The target is small nuclear ribonucleoprotein Sm D2.

Target sequence: MTATRNHSQVLINCRNNRKLLARVKAFDRHCNMVLENVKEMWTEKSGKDGKKGVNKDRFISKMFLRGDSVILVLLS

Starting nanobody, numbered sequentially along the chain: QLQLVESGGGLVQAGGSMRLSCAASRNIAVNFVGWHRQAPGKQRELVAKIFGDVTDYADSVKGRFTISRDNTKNTVYLQMNSLKVEDTAVYYCAAHEFSRRRDYWGQGTQVTVSS

The predicted pose of the binder on its target:
């Protein structure tokens, strides 16, 4: 496993409508990733209006992300 | 379409050094990029990979090879030091595009290490 620079963050759009702001700790040849200090963000639609969105987030200290769940990646 | 062109291969004596370049036709800063090699009669093997600032290497080349990139030139490099005859192979650059779930490959560059 190769160490990353401490301040390198990526924004990842996932197929489950979640966005992840995270530091990449490791990745493999199948483009799976181990992420640290993850801020997972999404919007939930409320009630019968359906048009209102409520922004939600949570913190995940470490997670595994399958590469086939990724739509795109941006450097931050 | 993403095009990749490898260059920098050639003949080198054992113990020598060589730097390969992989020039991309567009920005690859957010792509998984890897160097692979294939010796005659052997399967293609991943040698080094880079994504963002994260790098990794096959055990057979750790400490001798270094992958790096220059995003201003859309280019990924493989610096090969302390070369051995067993490093003789065609070296290929590959990039993974997440949005299309597609790998793009260059045509390869021959590296020949003589004793």
């Amino acid at each position: 496993m190769t160490a990353t620079r401490n301040h390198s963050q990526v924004l990842i759009n996932c197929r489950n409508n979640r966005k992840l702001l995270a530091r990449v700790k490791a990745f493999d040849r199948h483009c799976n990733m181990v992420l640290e200090n993850v801020k997972e963000m999404w919007t939930e639609k409320s009630g019968k209006d359906g048009k209102k969105g409520v922004n939600k987030d949570r913190f995940i200290s470490k997670m595994f992300l399958r590469g086939d769940s990724v739509i795109l990646v941006l450097l931050s | 379409q993403l095009q990749l062109v490898e260059s920098g291969g050639g003949l080198v004596q054992a113990g020598g050094s060589m730097r390969l370049s992989c020039a991309a036709s567009r920005n690859i800063a957010v792509n998984f990029v890897g160097w692979h090699r294939q010796a005659p009669g052997k399967q293609r093997e991943l040698v080094a990979k880079i994504f963002g600032d994260v790098t990794d290497y096959a055990d057979s080349v750790k400490g001798r090879f270094t992958i790096s990139r220059d995003n201003t030139k859309n280019t990924v490099y493989l610096q090969m030091n302390s070369l051995k005859v067993e490093d003789t192979a065609v070296y290929y650059c590959a990039a993974h595009e997440f949005s299309r779930r597609r790998d793009y490959w260059g045509q390869g560059t021959q590296v020949t290490v003589s004793s």

All structures and effects on binding described here are computed, not measured.

## V54I

What happens when the binder's Val54, in CDR2, grows by one carbon through V54I? Predicted binding is about the same, so the starting design remains the baseline. Neither design can be placed reliably on the target, which leaves no contacts to interpret.

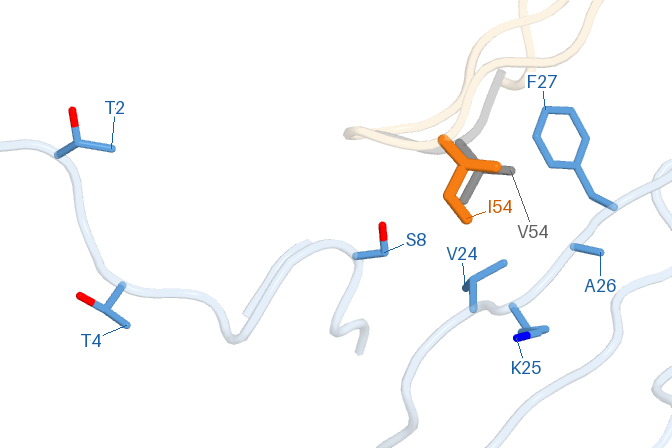
V54I with target residues including Val24, Lys25 and Phe27; the old side chain is gray, the new one orange and the target's residues blue. The close-ups each come from a single predicted structure, whose polar contacts are dashed; the text goes by what most predictions agree on, which may be fewer bonds.

## V54E

How does a negative charge fare at the same position, with V54E? This design is expected to be a weaker binder and is dropped. Its placement is also uncertain, so the cause is unclear.

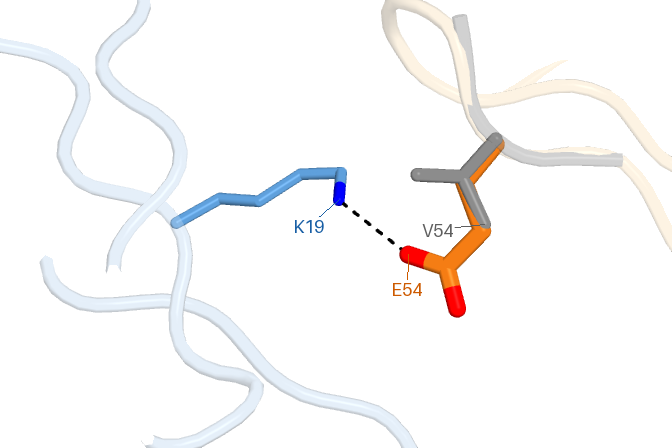
V54E with target Lys19, the old binder laid onto the new pose.

## F98E

What if F98E trades an aromatic ring in CDR3 for a carboxylate? A weaker binder is expected, and Phe98 stays. Without a dependable pose for either design, contacts cannot say why.

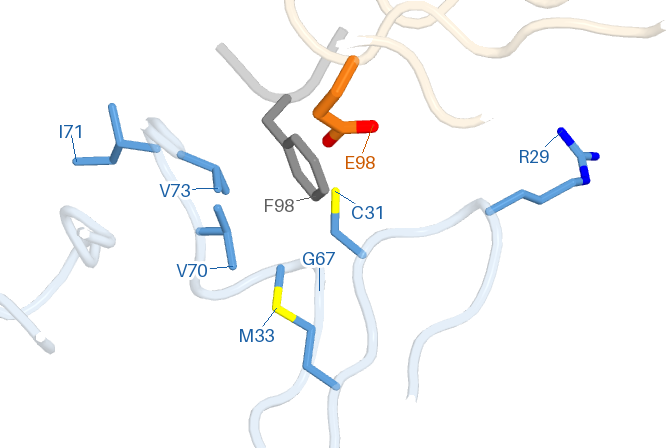
F98E with target residues including Met33, Val70 and Val73.

## D56L

What does D56L do by turning a CDR2 acid into a hydrophobic residue? The design is expected to be a much stronger binder and becomes the baseline. The nanobody now takes a well-defined position, with its Leu56 against target Phe27, Asp28 and Arg29. Leucine plausibly covers the Phe27 ring, whereas aspartate would be costly to bury and might repel Asp28.

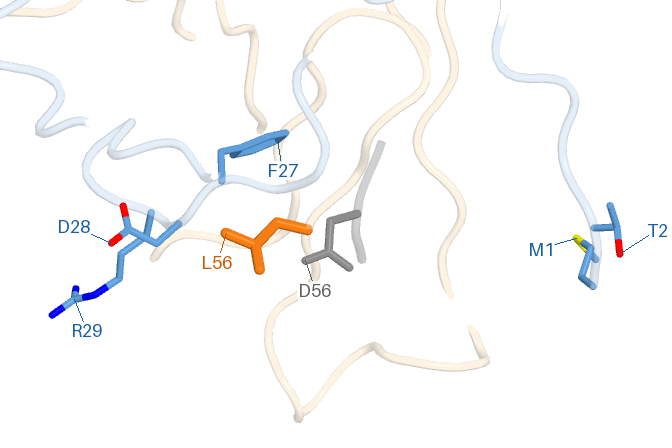
D56L with target residues including Phe27, Asp28 and Arg29.

## F32H

Can one ring stand in for another in CDR1, as in F32H? The result is expected to be a weaker binder, so the baseline holds. Binder Phe32 lies against target Phe27, Cys31 and Met33, and with histidine the pose becomes uncertain. A polar ring probably suits this nonpolar patch poorly.

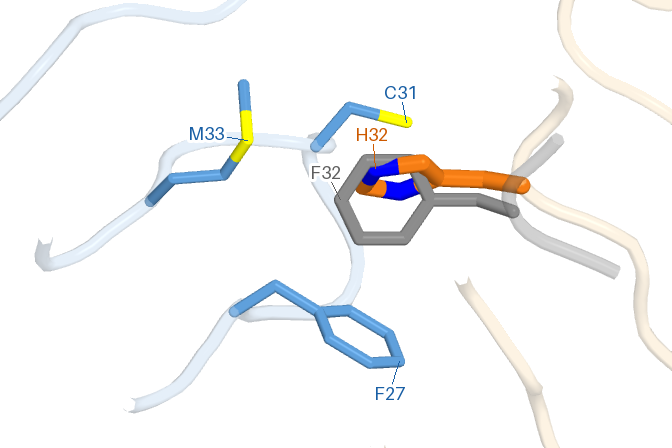
F32H with target Phe27, Cys31 and Met33.

## I50F

How does CDR2 respond to the larger side chain of I50F? A much weaker binder is expected, and the substitution is discarded. Binder Ile50 only grazes target Phe27, yet phenylalanine leaves no reliable pose. So slight a contact does not explain the loss, though the ring may disturb the nanobody's own packing.

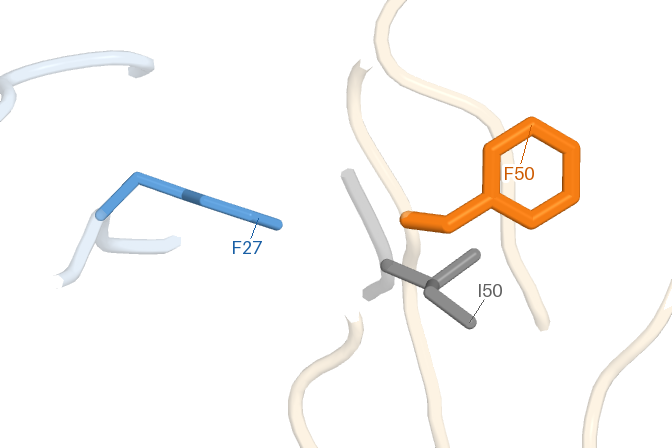
I50F with target Phe27.

## K49G

What follows when K49G removes a CDR2 side chain altogether? The design is expected to bind more weakly, and Lys49 is kept. The lysine rests on target Phe27 and Cys31 and hydrogen-bonds to the Arg29 backbone, while glycine scarcely reaches Phe27.

Elsewhere, binder Phe51 gains target Met33 and Val73, and binder Asp53 gains Ser8, but binder Phe32 and Leu56 lose Met33 and Arg29, respectively. The new packing apparently cannot replace what is lost.

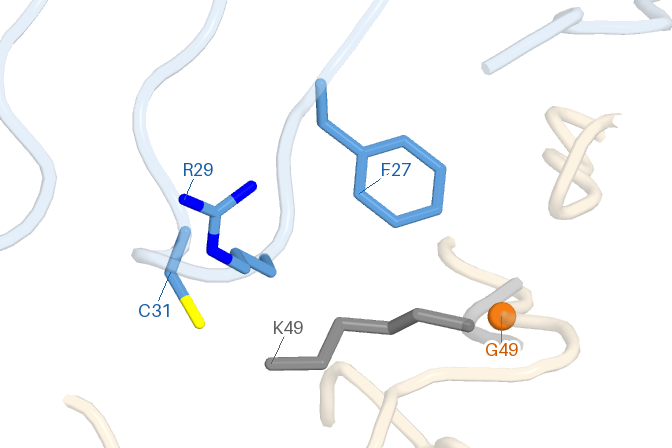
K49G with target Phe27, Arg29 and Cys31.

## A29L and F98D

What comes of pairing A29L in CDR1 with F98D in CDR3? This is expected to be a much weaker binder, and neither substitution is kept. In the baseline, binder Ala29 brushes target Leu75, while binder Phe98 sits on Met33, Val70 and Val73 and makes a backbone hydrogen bond to Arg15. The new design has no clear pose. A charge on that hydrophobic surface is a likely problem, but Leu29 could also contribute.

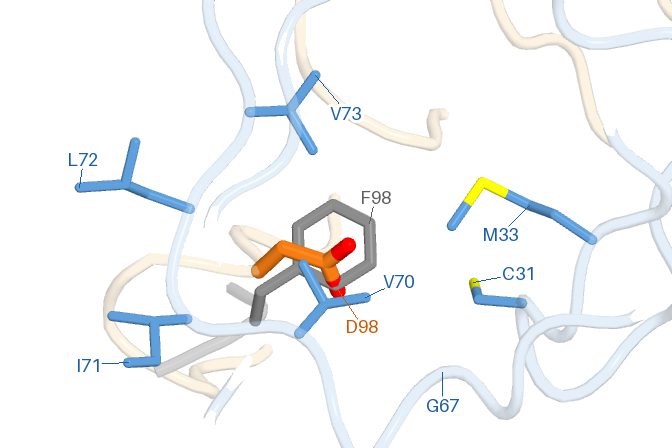
F98D laid onto the earlier design's pose, with target residues including Met33, Val70 and Val73.

## F51M and G52L

What if F51M and G52L redistribute hydrophobic bulk within CDR2? A stronger binder is expected, and this design becomes the baseline. Binder Phe51 contacts target Val10, Val24 and Phe27, while Gly52 has no consistent partner. Afterward, Leu52 takes over the two valines and Met51 meets Phe27, Met33 and Val73, although binder Val30 loses target Leu74. Wider hydrophobic coverage may explain the gain, which belongs to the pair.

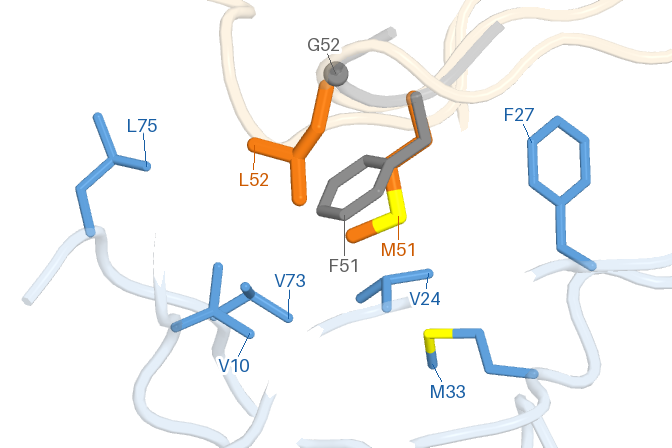
F51M and G52L with target residues including Val10, Val24, Phe27 and Met33.

## I50T

How does a smaller, more polar CDR2 residue fare in I50T? The design is expected to be a much weaker binder and is set aside. Both side chains only skim target Phe27, so the contacts offer no explanation. Isoleucine may instead support the shape of CDR2.

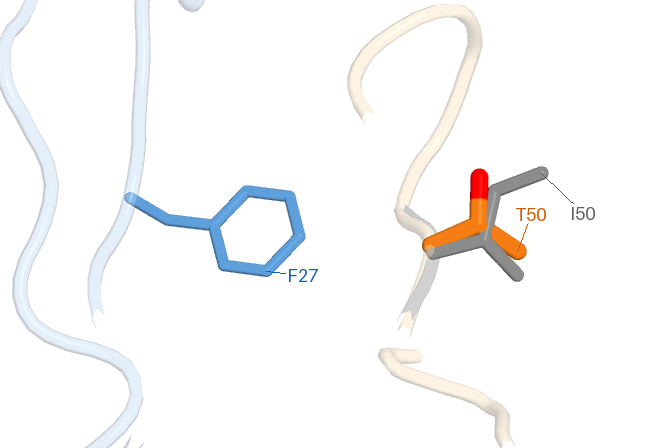
I50T with target Phe27.

## D53L

Does replacing another CDR2 aspartate with leucine, D53L, make a difference? Expected binding is essentially unchanged, and the baseline keeps Asp53. The aspartate leans on target Thr4, whereas leucine lightly touches His7. This polar loop seems to offer leucine little to bury against.

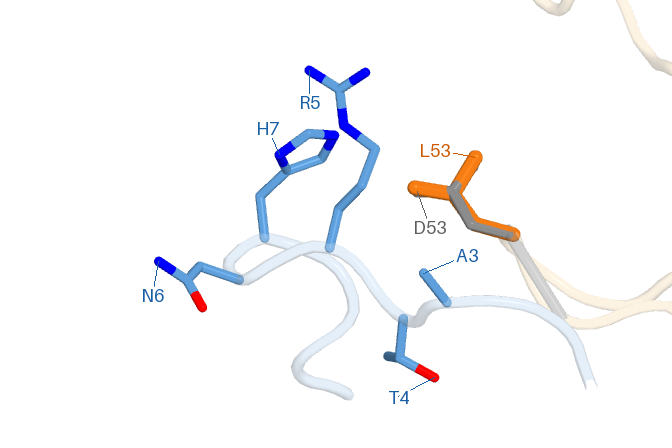
D53L with target residues including Thr4 and His7.

## I50V and V54E

What happens when I50V shortens one CDR2 residue and V54E charges another? Together they are expected to give a much weaker binder, so both are dropped. Binder Val50 retains the faint contact with target Phe27. Binder Val54 meets target Val24, Lys25 and Phe27, and glutamate loses Val24. Poorer hydrophobic packing would fit the earlier V54E result, but position 50 is sensitive too.

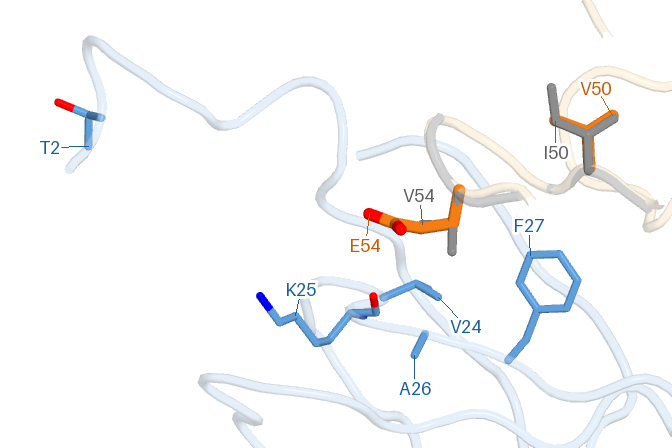
I50V and V54E with target residues including Val24, Lys25 and Phe27.

## V30L and V54F

What about enlarging two valines, with V30L in CDR1 and V54F in CDR2? The expectation is a much weaker binder, leaving the baseline in place. Binder Val30 fits against target Val73 and Leu75, and binder Val54 against Val24, Lys25 and Phe27. With the larger residues, placement becomes unreliable, perhaps through crowding at either site.

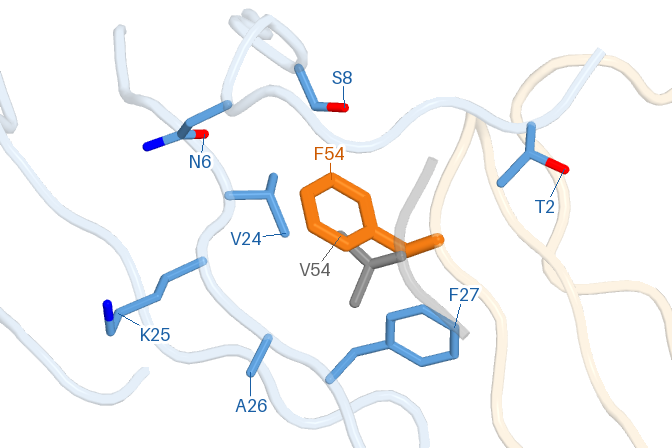
V54F with target residues including Val24, Lys25 and Phe27.

## L56R

How does a positive charge in CDR2 behave, with L56R? This design is expected to be a weaker binder, so Leu56 stays. Arginine contacts target Phe27 and hydrogen-bonds to its backbone, but gives up leucine's packing against Asp28 and Arg29. The binder's framework Leu46 also loses Arg29. The hydrogen bond seems not to repay the lost packing.

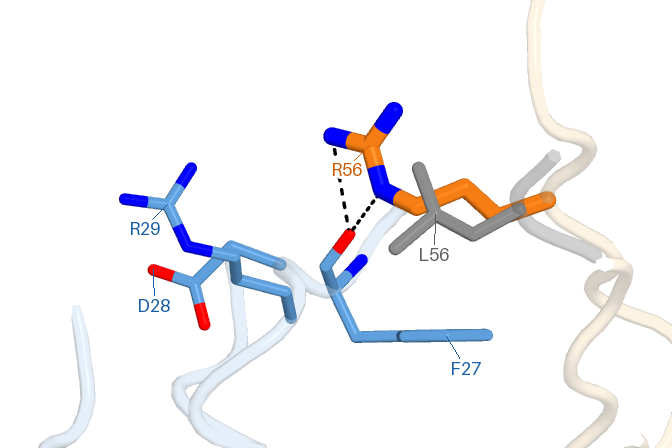
L56R with target Phe27, Asp28 and Arg29.

## F32R and D53R

What do two arginines bring, through F32R in CDR1 and D53R in CDR2? Much weaker binding is expected, and neither is carried forward. Binder Phe32 contacts target Phe27, Cys31 and Met33, and binder Asp53 contacts Thr4, but the new design has no trustworthy pose. Burying a charge at position 32 could be costly, though the two effects cannot be separated.

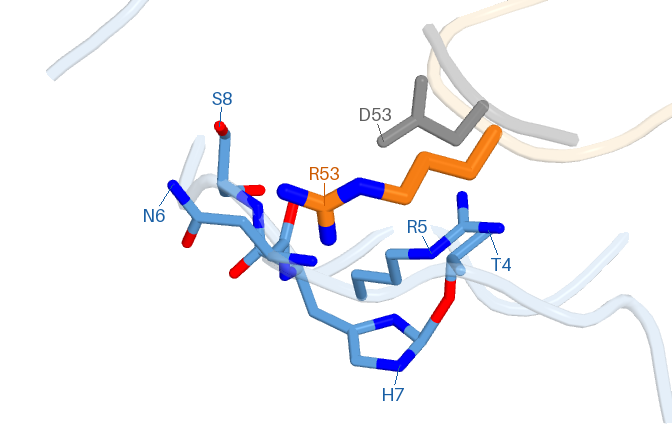
D53R laid onto the earlier design's pose, with target residues Thr4 through Ser8.

## V54D and L56D

What if V54D and L56D place two aspartates in CDR2? The design is expected to be a much weaker binder and is not kept. Binder Val54 and Leu56 together cover target Val24, Lys25 and Phe27 through Arg29, and the aspartates leave the pose unresolved. This suggests a preference for nonpolar partners here, without isolating either substitution.

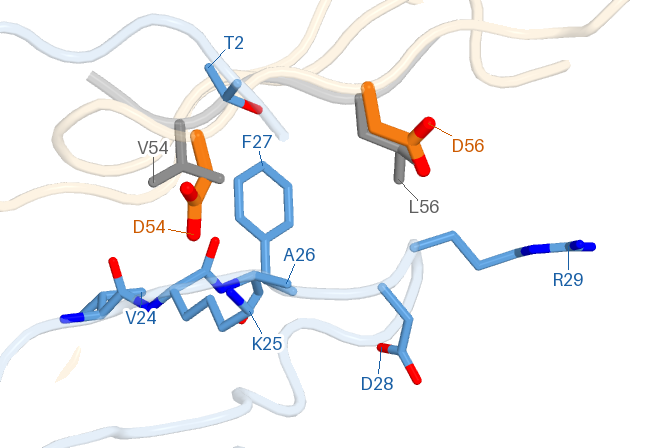
V54D and L56D laid onto the earlier design's pose, with target residues including Val24, Phe27 and Asp28.

## F32P

How does CDR1 take to a proline, with F32P? This design is expected to be a stronger binder and becomes the baseline. Of phenylalanine's target partners, Phe27, Cys31 and Met33, proline keeps only Cys31. Binder Phe98 gains Cys31, while binder Leu56 loses Arg29. The contacts alone do not explain the gain. Proline, nonpolar unlike histidine or arginine, may steady the loop or make room for Phe98.

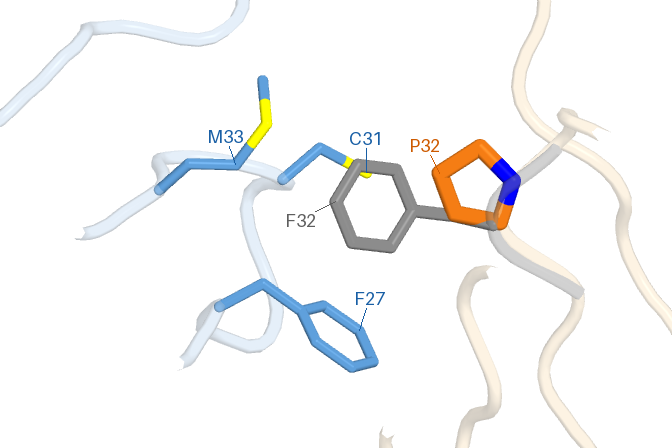
F32P with target Phe27, Cys31 and Met33.

## What the predictions favor

The best design carries F32P, F51M, G52L and D56L. It has a confidently modelled interface and is expected to be a much stronger binder than the starting nanobody.

Final sequence: QLQLVESGGGLVQAGGSMRLSCAASRNIAVNPVGWHRQAPGKQRELVAKIMLDVTLYADSVKGRFTISRDNTKNTVYLQMNSLKVEDTAVYYCAAHEFSRRRDYWGQGTQVTVSS

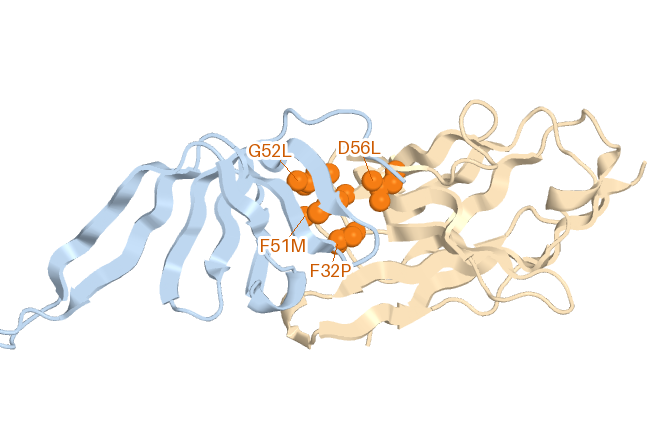
The final complex, with the target pale blue, the binder pale orange and the side chains that differ from the start as orange spheres.

The predictions favor a hydrophobic CDR2. Binder Met51, Val54 and Leu56 gather around target Phe27, while binder Leu52 covers Val10 and Val24. The long side chain of binder Lys49 also meets Phe27 and hydrogen-bonds to the target's Arg29 backbone.

In CDR3, aromatic Phe98 spans target Cys31, Met33, Gly67, Val70 and Val73. Binder Ser99 adds backbone hydrogen bonds to Arg15 and Ile71, and binder Arg101 hydrogen-bonds to the Asp68 backbone. In CDR1, compact nonpolar residues are favored, with Pro32 on target Cys31 and Val30 on target Val73 and Leu75.

The predictions also favor keeping binder Ile50 despite its minimal contact, whereas position 53 accepts either aspartate or leucine. They argue against acids at binder positions 54 and 98, either charge at 56, polar residues at 32, removing the Lys49 side chain, and enlarging positions 30 and 54 together.